Mutating a nanobody against a Leminorella grimontii protein

A tryptophan in a loop is the most distinctive residue of this site, which also takes in a strand surface carrying arginines, tyrosines and acidic side chains. The target is a nucleotide modification associated domain-containing protein from Leminorella grimontii, possibly a single domain of it. All structures here are modeled, and every effect on binding is a prediction drawn from them rather than a measurement.

Target sequence: MSLASYDQPDLQPFSFPAGWYIRSNRFTTLNPEALGPSDWEKPLFLFEDIAQFEFLTNGDRWTIDVGYYPEDSPEGAFGCYLIKNVDWQEPEDEFRSRSQPEAAKKIQLWIDRISGEK

Starting nanobody: DVQLVESGGGLVQPGGSLRLSCAASGDSIRNYDMGWYRQAPGKQRELVATITVEGSIYYADSVKGRFTISRDNAKNTVYLQMNSLRPEDTAVYYCNALKVGFRSNYQTYWGQGTLVTVSS

In silico complex, binder last:
């Protein structure tokens, strides 16, 4: 029996204080900025629907939304959005980067800040 | 497409009660996170209560123990029971329906609001 040899990196180990709801999470440690041309010839699963985390506190609904735009493209980047009270037209913050470590750092800063506002 | 119509607002004395209703049409509310928000003059809109598709319920700290959100899927209606009302509860109350999605495919709908005034 032969198996496909695609190995998926582990999920990014975010620190979530109590009260966070993970609606979805496919945010791995895969770093587009570190990939060479041949890496892009196979599925990387860099979709627009990578992760969504929610926290309700102090009369606010917070949503962190993460995708990669355009999907599976060497021309793409992570698009990260911080949404307050369903105001998707005017995010409280947004961050775009091809670097997985930079995106992960920004997302963790948002988690920590929002958790501290309890 | 969902259309939301709030009702039940009015003038009430401190310590009184009101029951708000949000009647939905165009789609079933069972597919949406439903919520009540309020906006007082000169203030930003704030979350009051929400009930998720999964049935989880959340309240703002300022209303916990006094307000109760409920959903009747058969009547396609969401309610907010407001007890022990205070002057600071005075606001326009808005119903919201959110079909949870990502940046590219979320759907959100708002009612036109119903005014609640707590006298004195």

Numbering runs sequentially along each chain and follows no antibody scheme. Mutations are always in the binder, and each variant is built on and compared with the parent, the best design so far.

The first variant combines T50W and F102I. T50 in CDR2 only grazes target L56 and R61, while F102 in CDR3 rests on target D49, A51, Q52 and D65. Predicted binding is essentially unchanged. W50 packs on target R61 and V86, and I102 shifts to target E48, but CDR3 loses hydrogen bonds to target D65 and E48. Gains and losses may cancel.

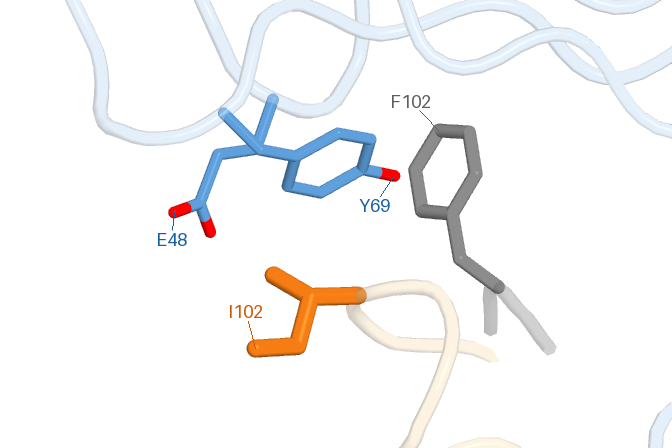
F102I near target E48 and Y69, with the old binder overlaid on the new pose; the old side chain is gray, the new one orange and target residues blue. In every panel, a dashed line is a polar contact in that particular model; the text goes by what most predictions agree on, which may be fewer bonds.

E54I replaces a CDR2 glutamate that forms a salt bridge with target R23, and the accompanying F102L alters the ring beside target D49 and Q52. The variant is a far poorer predicted binder, with no reliable pose. Isoleucine cannot pair with arginine, a plausible cause, though the leucine may contribute.

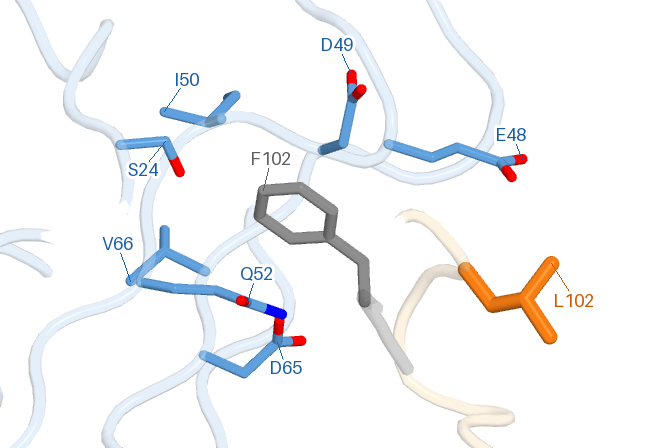
F102L among target E48, D49, Q52 and D65.

Next come D33W and N96Y. D33 in CDR1 forms salt bridges with target R23 and R61, and N96 in CDR3 just brushes target V86. Together they are predicted to weaken binding severely, and no placement is convincing. Losing the charge while adding two large rings probably suits the arginine patch badly.

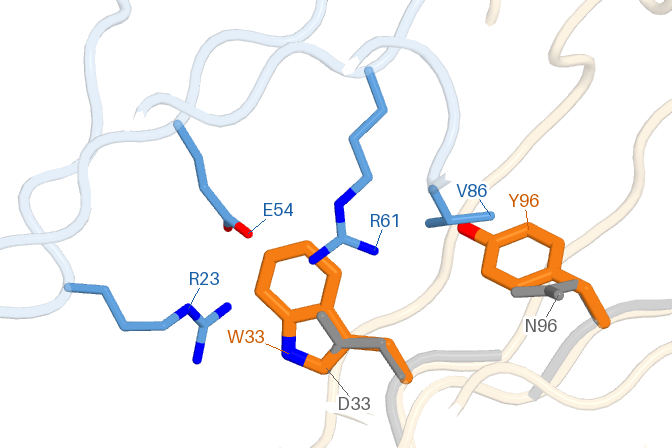
D33W and N96Y overlaid on the parent's pose, with target R23, E54, R61 and V86.

T52H and S56N change two small CDR2 residues that have no steady target contact. Predicted binding is improved, and this variant becomes the parent. Both new side chains pack on target Y21. H52 also hydrogen bonds to target E54, while N56 and the binder's own E54 hydrogen bond to target Y21. Longer polar side chains seem to reach a surface the short ones missed, though their separate contributions are unknown.

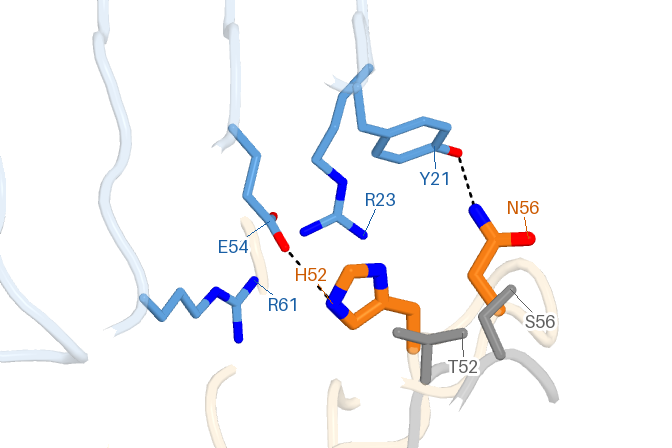
T52H and S56N beside target Y21, R23, E54 and R61.

H52Q then exchanges the histidine that touches target Y21 and E54 for an amide. The mutation is predicted to be neutral, so H52 stays. Glutamine keeps the hydrogen bond to target E54 and packs on target R23, although binder E54 loses its bond to Y21. Hydrogen bonding may matter more here than the ring.

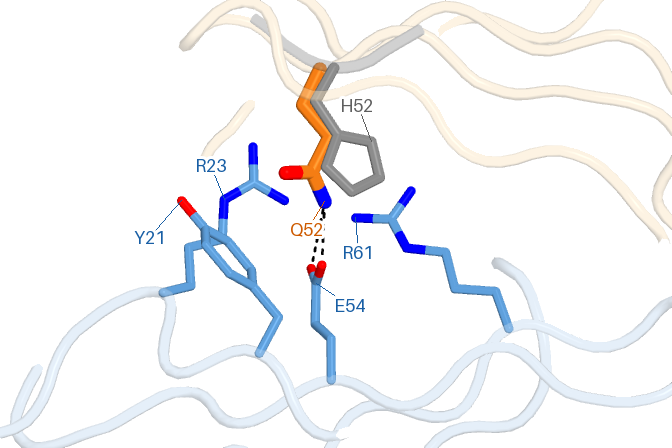
H52Q with target Y21, R23, E54 and R61.

In CDR3, V100I is paired with R103G. V100 lies against target R23. R103 packs on target Y81, W88 and P91, with hydrogen bonds to D65 and the W88 backbone. Predicted binding is sharply reduced, and the pose becomes uncertain. Stripping a long side chain from these rings looks more damaging than adding one carbon at 100, but the two are not tested apart.

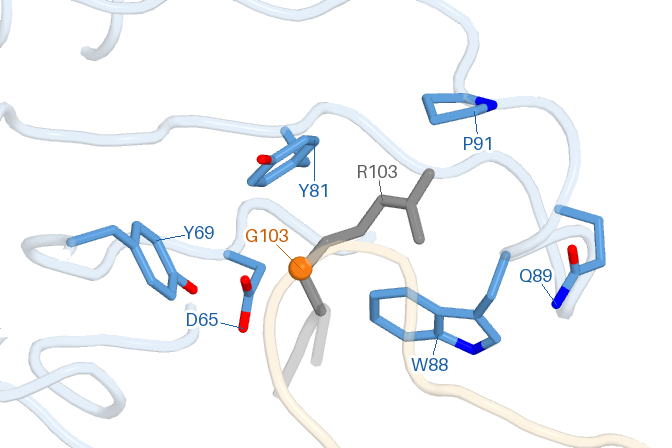
R103G among target D65, Y81, W88 and P91.

V100W enlarges the same valine next to target R23, while S104G removes a hydroxyl that hydrogen bonds to target E48. The pair is predicted to be strongly deleterious, leaving no dependable complex. The indole may not fit, or glycine may loosen the loop.

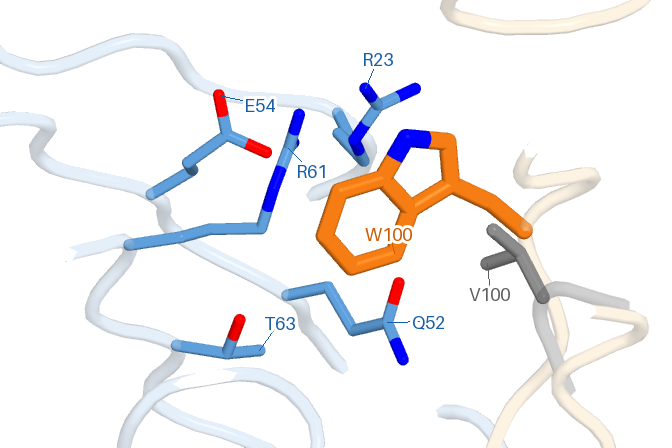
V100W near target R23, Q52, E54 and R61.

N96W and F102N affect residues that now pack on target V86 and on target D49, Q52 and D65, respectively. Predicted binding barely moves, and neither is kept. W96 still contacts V86, and N102 turns to target E48. Position 96 apparently has room for a ring, pointing suspicion at D33W in the earlier pair, and 102 seems not to need one.

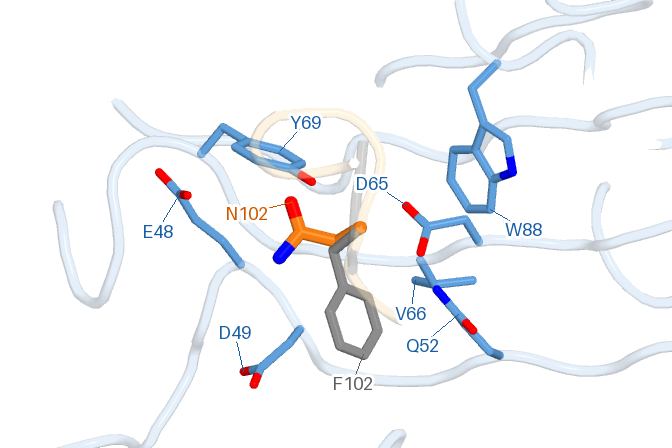
F102N with target E48, D49, Q52 and D65.

Y106S shortens a CDR3 tyrosine that packs on target W88 and Q89 and hydrogen bonds to the Q89 backbone. The predicted effect is neutral, and the parent stands. Serine still touches W88, and binder L98 and V100 move onto it, while R103 lets go of it and S104 loses target E48. The loop appears to compensate by repacking.

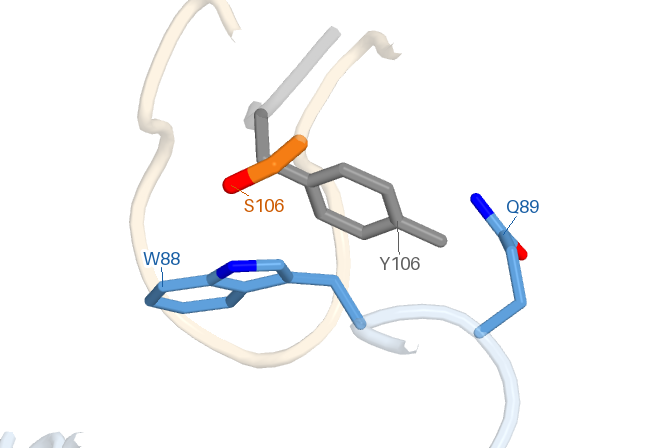
Y106S beside target W88 and Q89.

T108S takes a methyl from a CDR3 residue only lightly in contact with target V86. Predicted binding is about the same, and T108 stays. Serine is just as peripheral, so the methyl probably adds little.

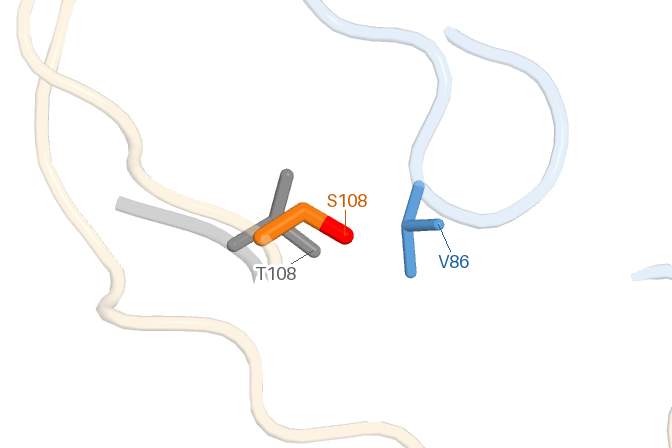
T108S next to target V86.

D33Y replaces the partner of target R23 and R61, and Y58E replaces a CDR2 ring resting on target L56. This is a much poorer predicted binder, without a credible pose. The lost salt bridges are again a likely cost, and a charge beside leucine may add to it.

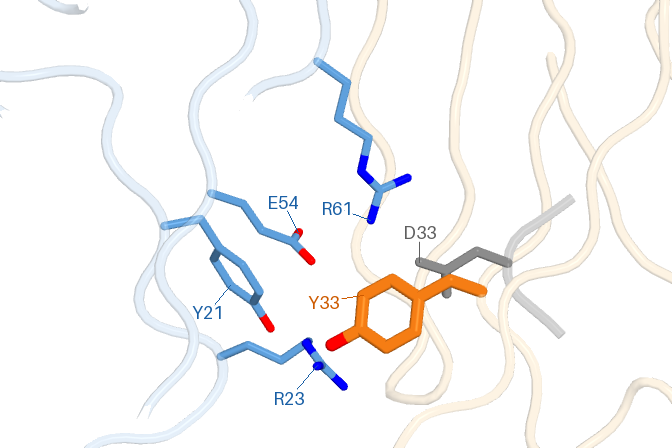
D33Y with target Y21, R23, E54 and R61.

Y106M puts a flexible hydrophobic chain in place of the tyrosine on target W88 and Q89. Predicted binding is unchanged, and the mutation is set aside. Methionine retains only the W88 contact, again suggesting that the tyrosine's hydrogen bond is dispensable.

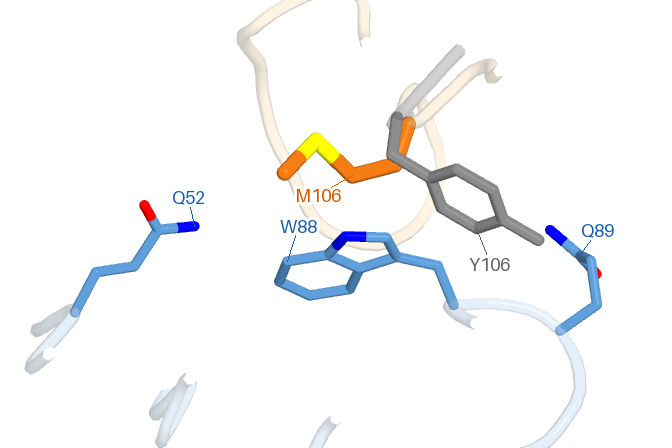
Y106M with target Q52, W88 and Q89.

T108D brings a charge to the position skirting target V86. It is predicted to weaken binding. Aspartate hardly touches V86 either, so contacts do not explain the decline. Repulsion from the acidic residues of that target loop is one possibility.

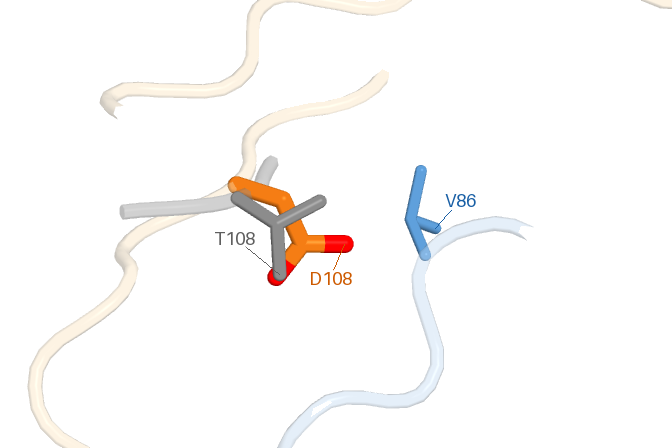
T108D next to target V86.

E54V and N56Y alter the CDR2 residues that hydrogen bond to target Y21, the glutamate also pairing with target R23. Predicted binding falls steeply, and no pose is trustworthy. As with E54I, a branched hydrocarbon cannot replace the salt bridge, though the new tyrosine could also crowd Y21.

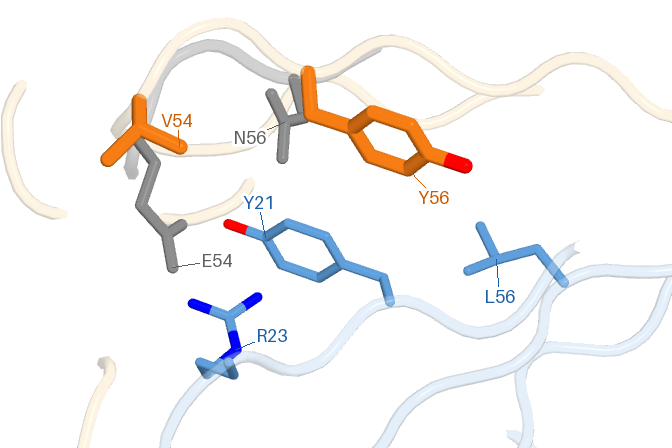
E54V and N56Y near target Y21, R23 and L56.

D33N neutralizes the aspartate facing target R23 and R61, and R103D reverses the charge of the residue lying on target Y81, W88 and P91. The combination is predicted to be highly deleterious and yields no well-defined complex. Either could be responsible: asparagine forms no salt bridge, and aspartate is too short to cover the rings and may repel target D65.

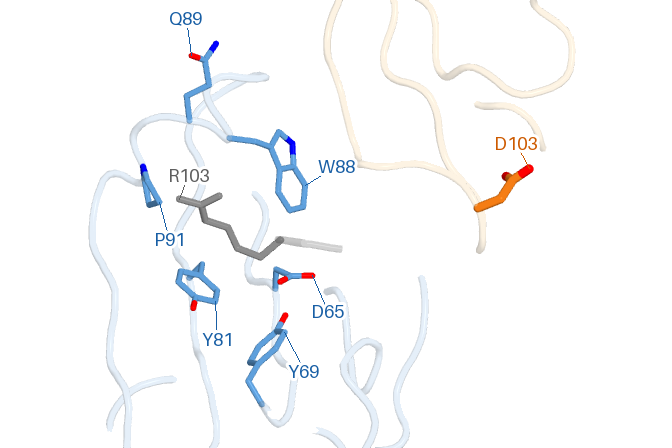
R103D overlaid on the parent's pose, with target D65, Y81, W88 and P91.

Y58G deletes the side chain that packs on target L56. The variant is a far better predicted binder and becomes the parent. Glycine scarcely reaches L56, and binder N56 loses its hydrogen bond to target Y21, so the contacts offer no explanation. Relief of crowding or greater backbone freedom might be involved.

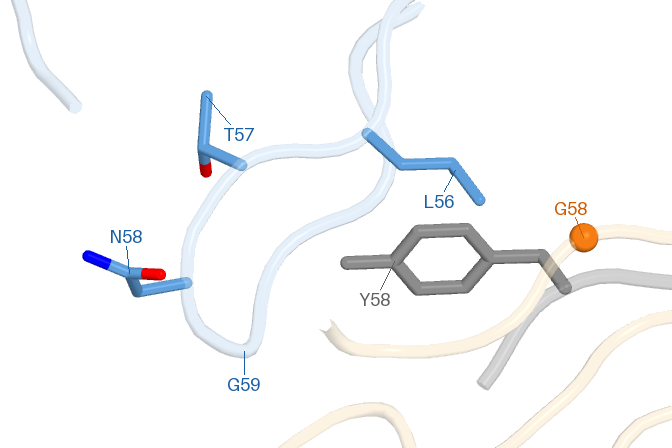
Y58G beside target L56, T57, N58 and G59.

Y106R and T108S together change the tyrosine on target W88 and Q89 and the threonine at the edge of target V86. They are predicted to strengthen binding, and both are carried forward. R106 packs on W88 and hydrogen bonds to Q89 through its own backbone, while S108 and framework Y37 settle on V86. Binder D33 loses target R61, and R103 loses target D65 and P91. Arginine plausibly suits an indole in an acidic loop. T108S was neutral on an earlier parent, which hints at R106 as the cause without isolating it.

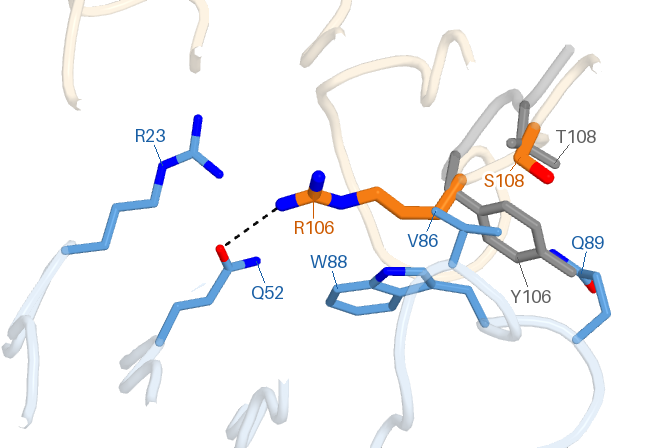
Y106R and T108S with target V86, W88 and Q89.

R106P replaces this arginine, which contacts target W88 and Q89, with a rigid ring. Predicted binding is reduced. Proline still packs on W88 and binder D33 regains target R61, but the Q89 bond goes, as does the packing of H52 on target E54. Serine and methionine also lacked a Q89 bond and matched tyrosine, so the likelier costs are the lost charge or a constrained backbone.

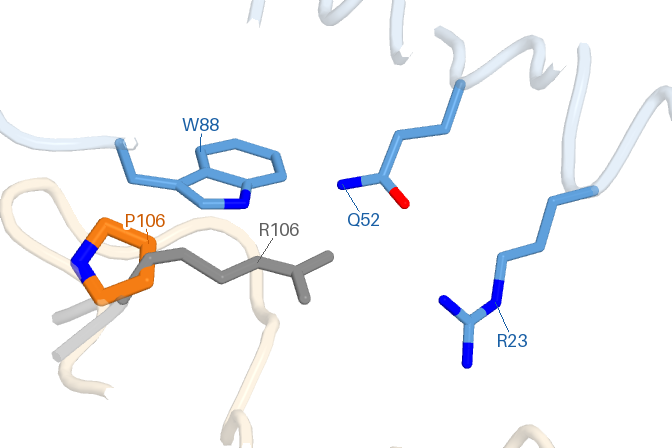
R106P near target R23, Q52 and W88.

The best design carries T52H, S56N, Y58G, Y106R and S108 in place of T108. It is a far better predicted binder than the start, and its interface is modeled with confidence.

Final nanobody: DVQLVESGGGLVQPGGSLRLSCAASGDSIRNYDMGWYRQAPGKQRELVATIHVEGNIGYADSVKGRFTISRDNAKNTVYLQMNSLRPEDTAVYYCNALKVGFRSNRQSYWGQGTLVTVSS

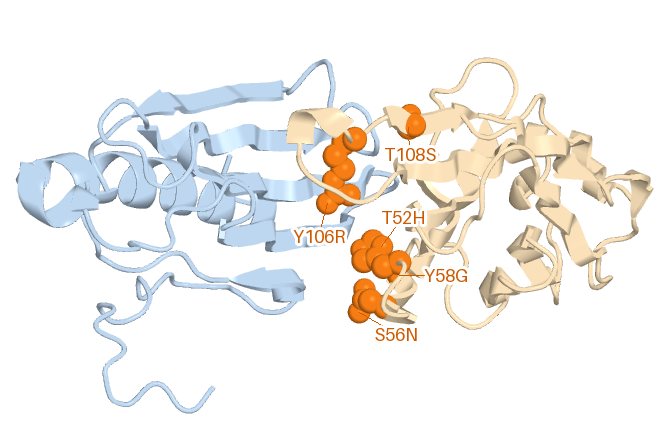
The final complex, with the target pale blue, the binder pale orange and side chains that differ from the start as orange spheres.

The predictions favor a binder that engages both the strand surface around target Y21 and R23 and the loop holding target V86 and W88. Facing R23, they favor acidic residues at binder 33 and 54. Polar side chains with some reach suit 52 and 56, with histidine or glutamine at 52 bonding to target E54, and glycine is preferred to tyrosine at 58. Around W88, they favor arginines at binder 103 and 106, helped by L98. Binder Y37, N96, S108 and W110 cover V86, while framework L47 holds the backbone of target G59. Positions 96 and 102 appear tolerant.

Aspartate at 108 and proline at 106 are each predicted to weaken binding. Removing the charge at 33 or 54, replacing R103 and enlarging V100 are also best avoided, although each was tried only alongside a second mutation.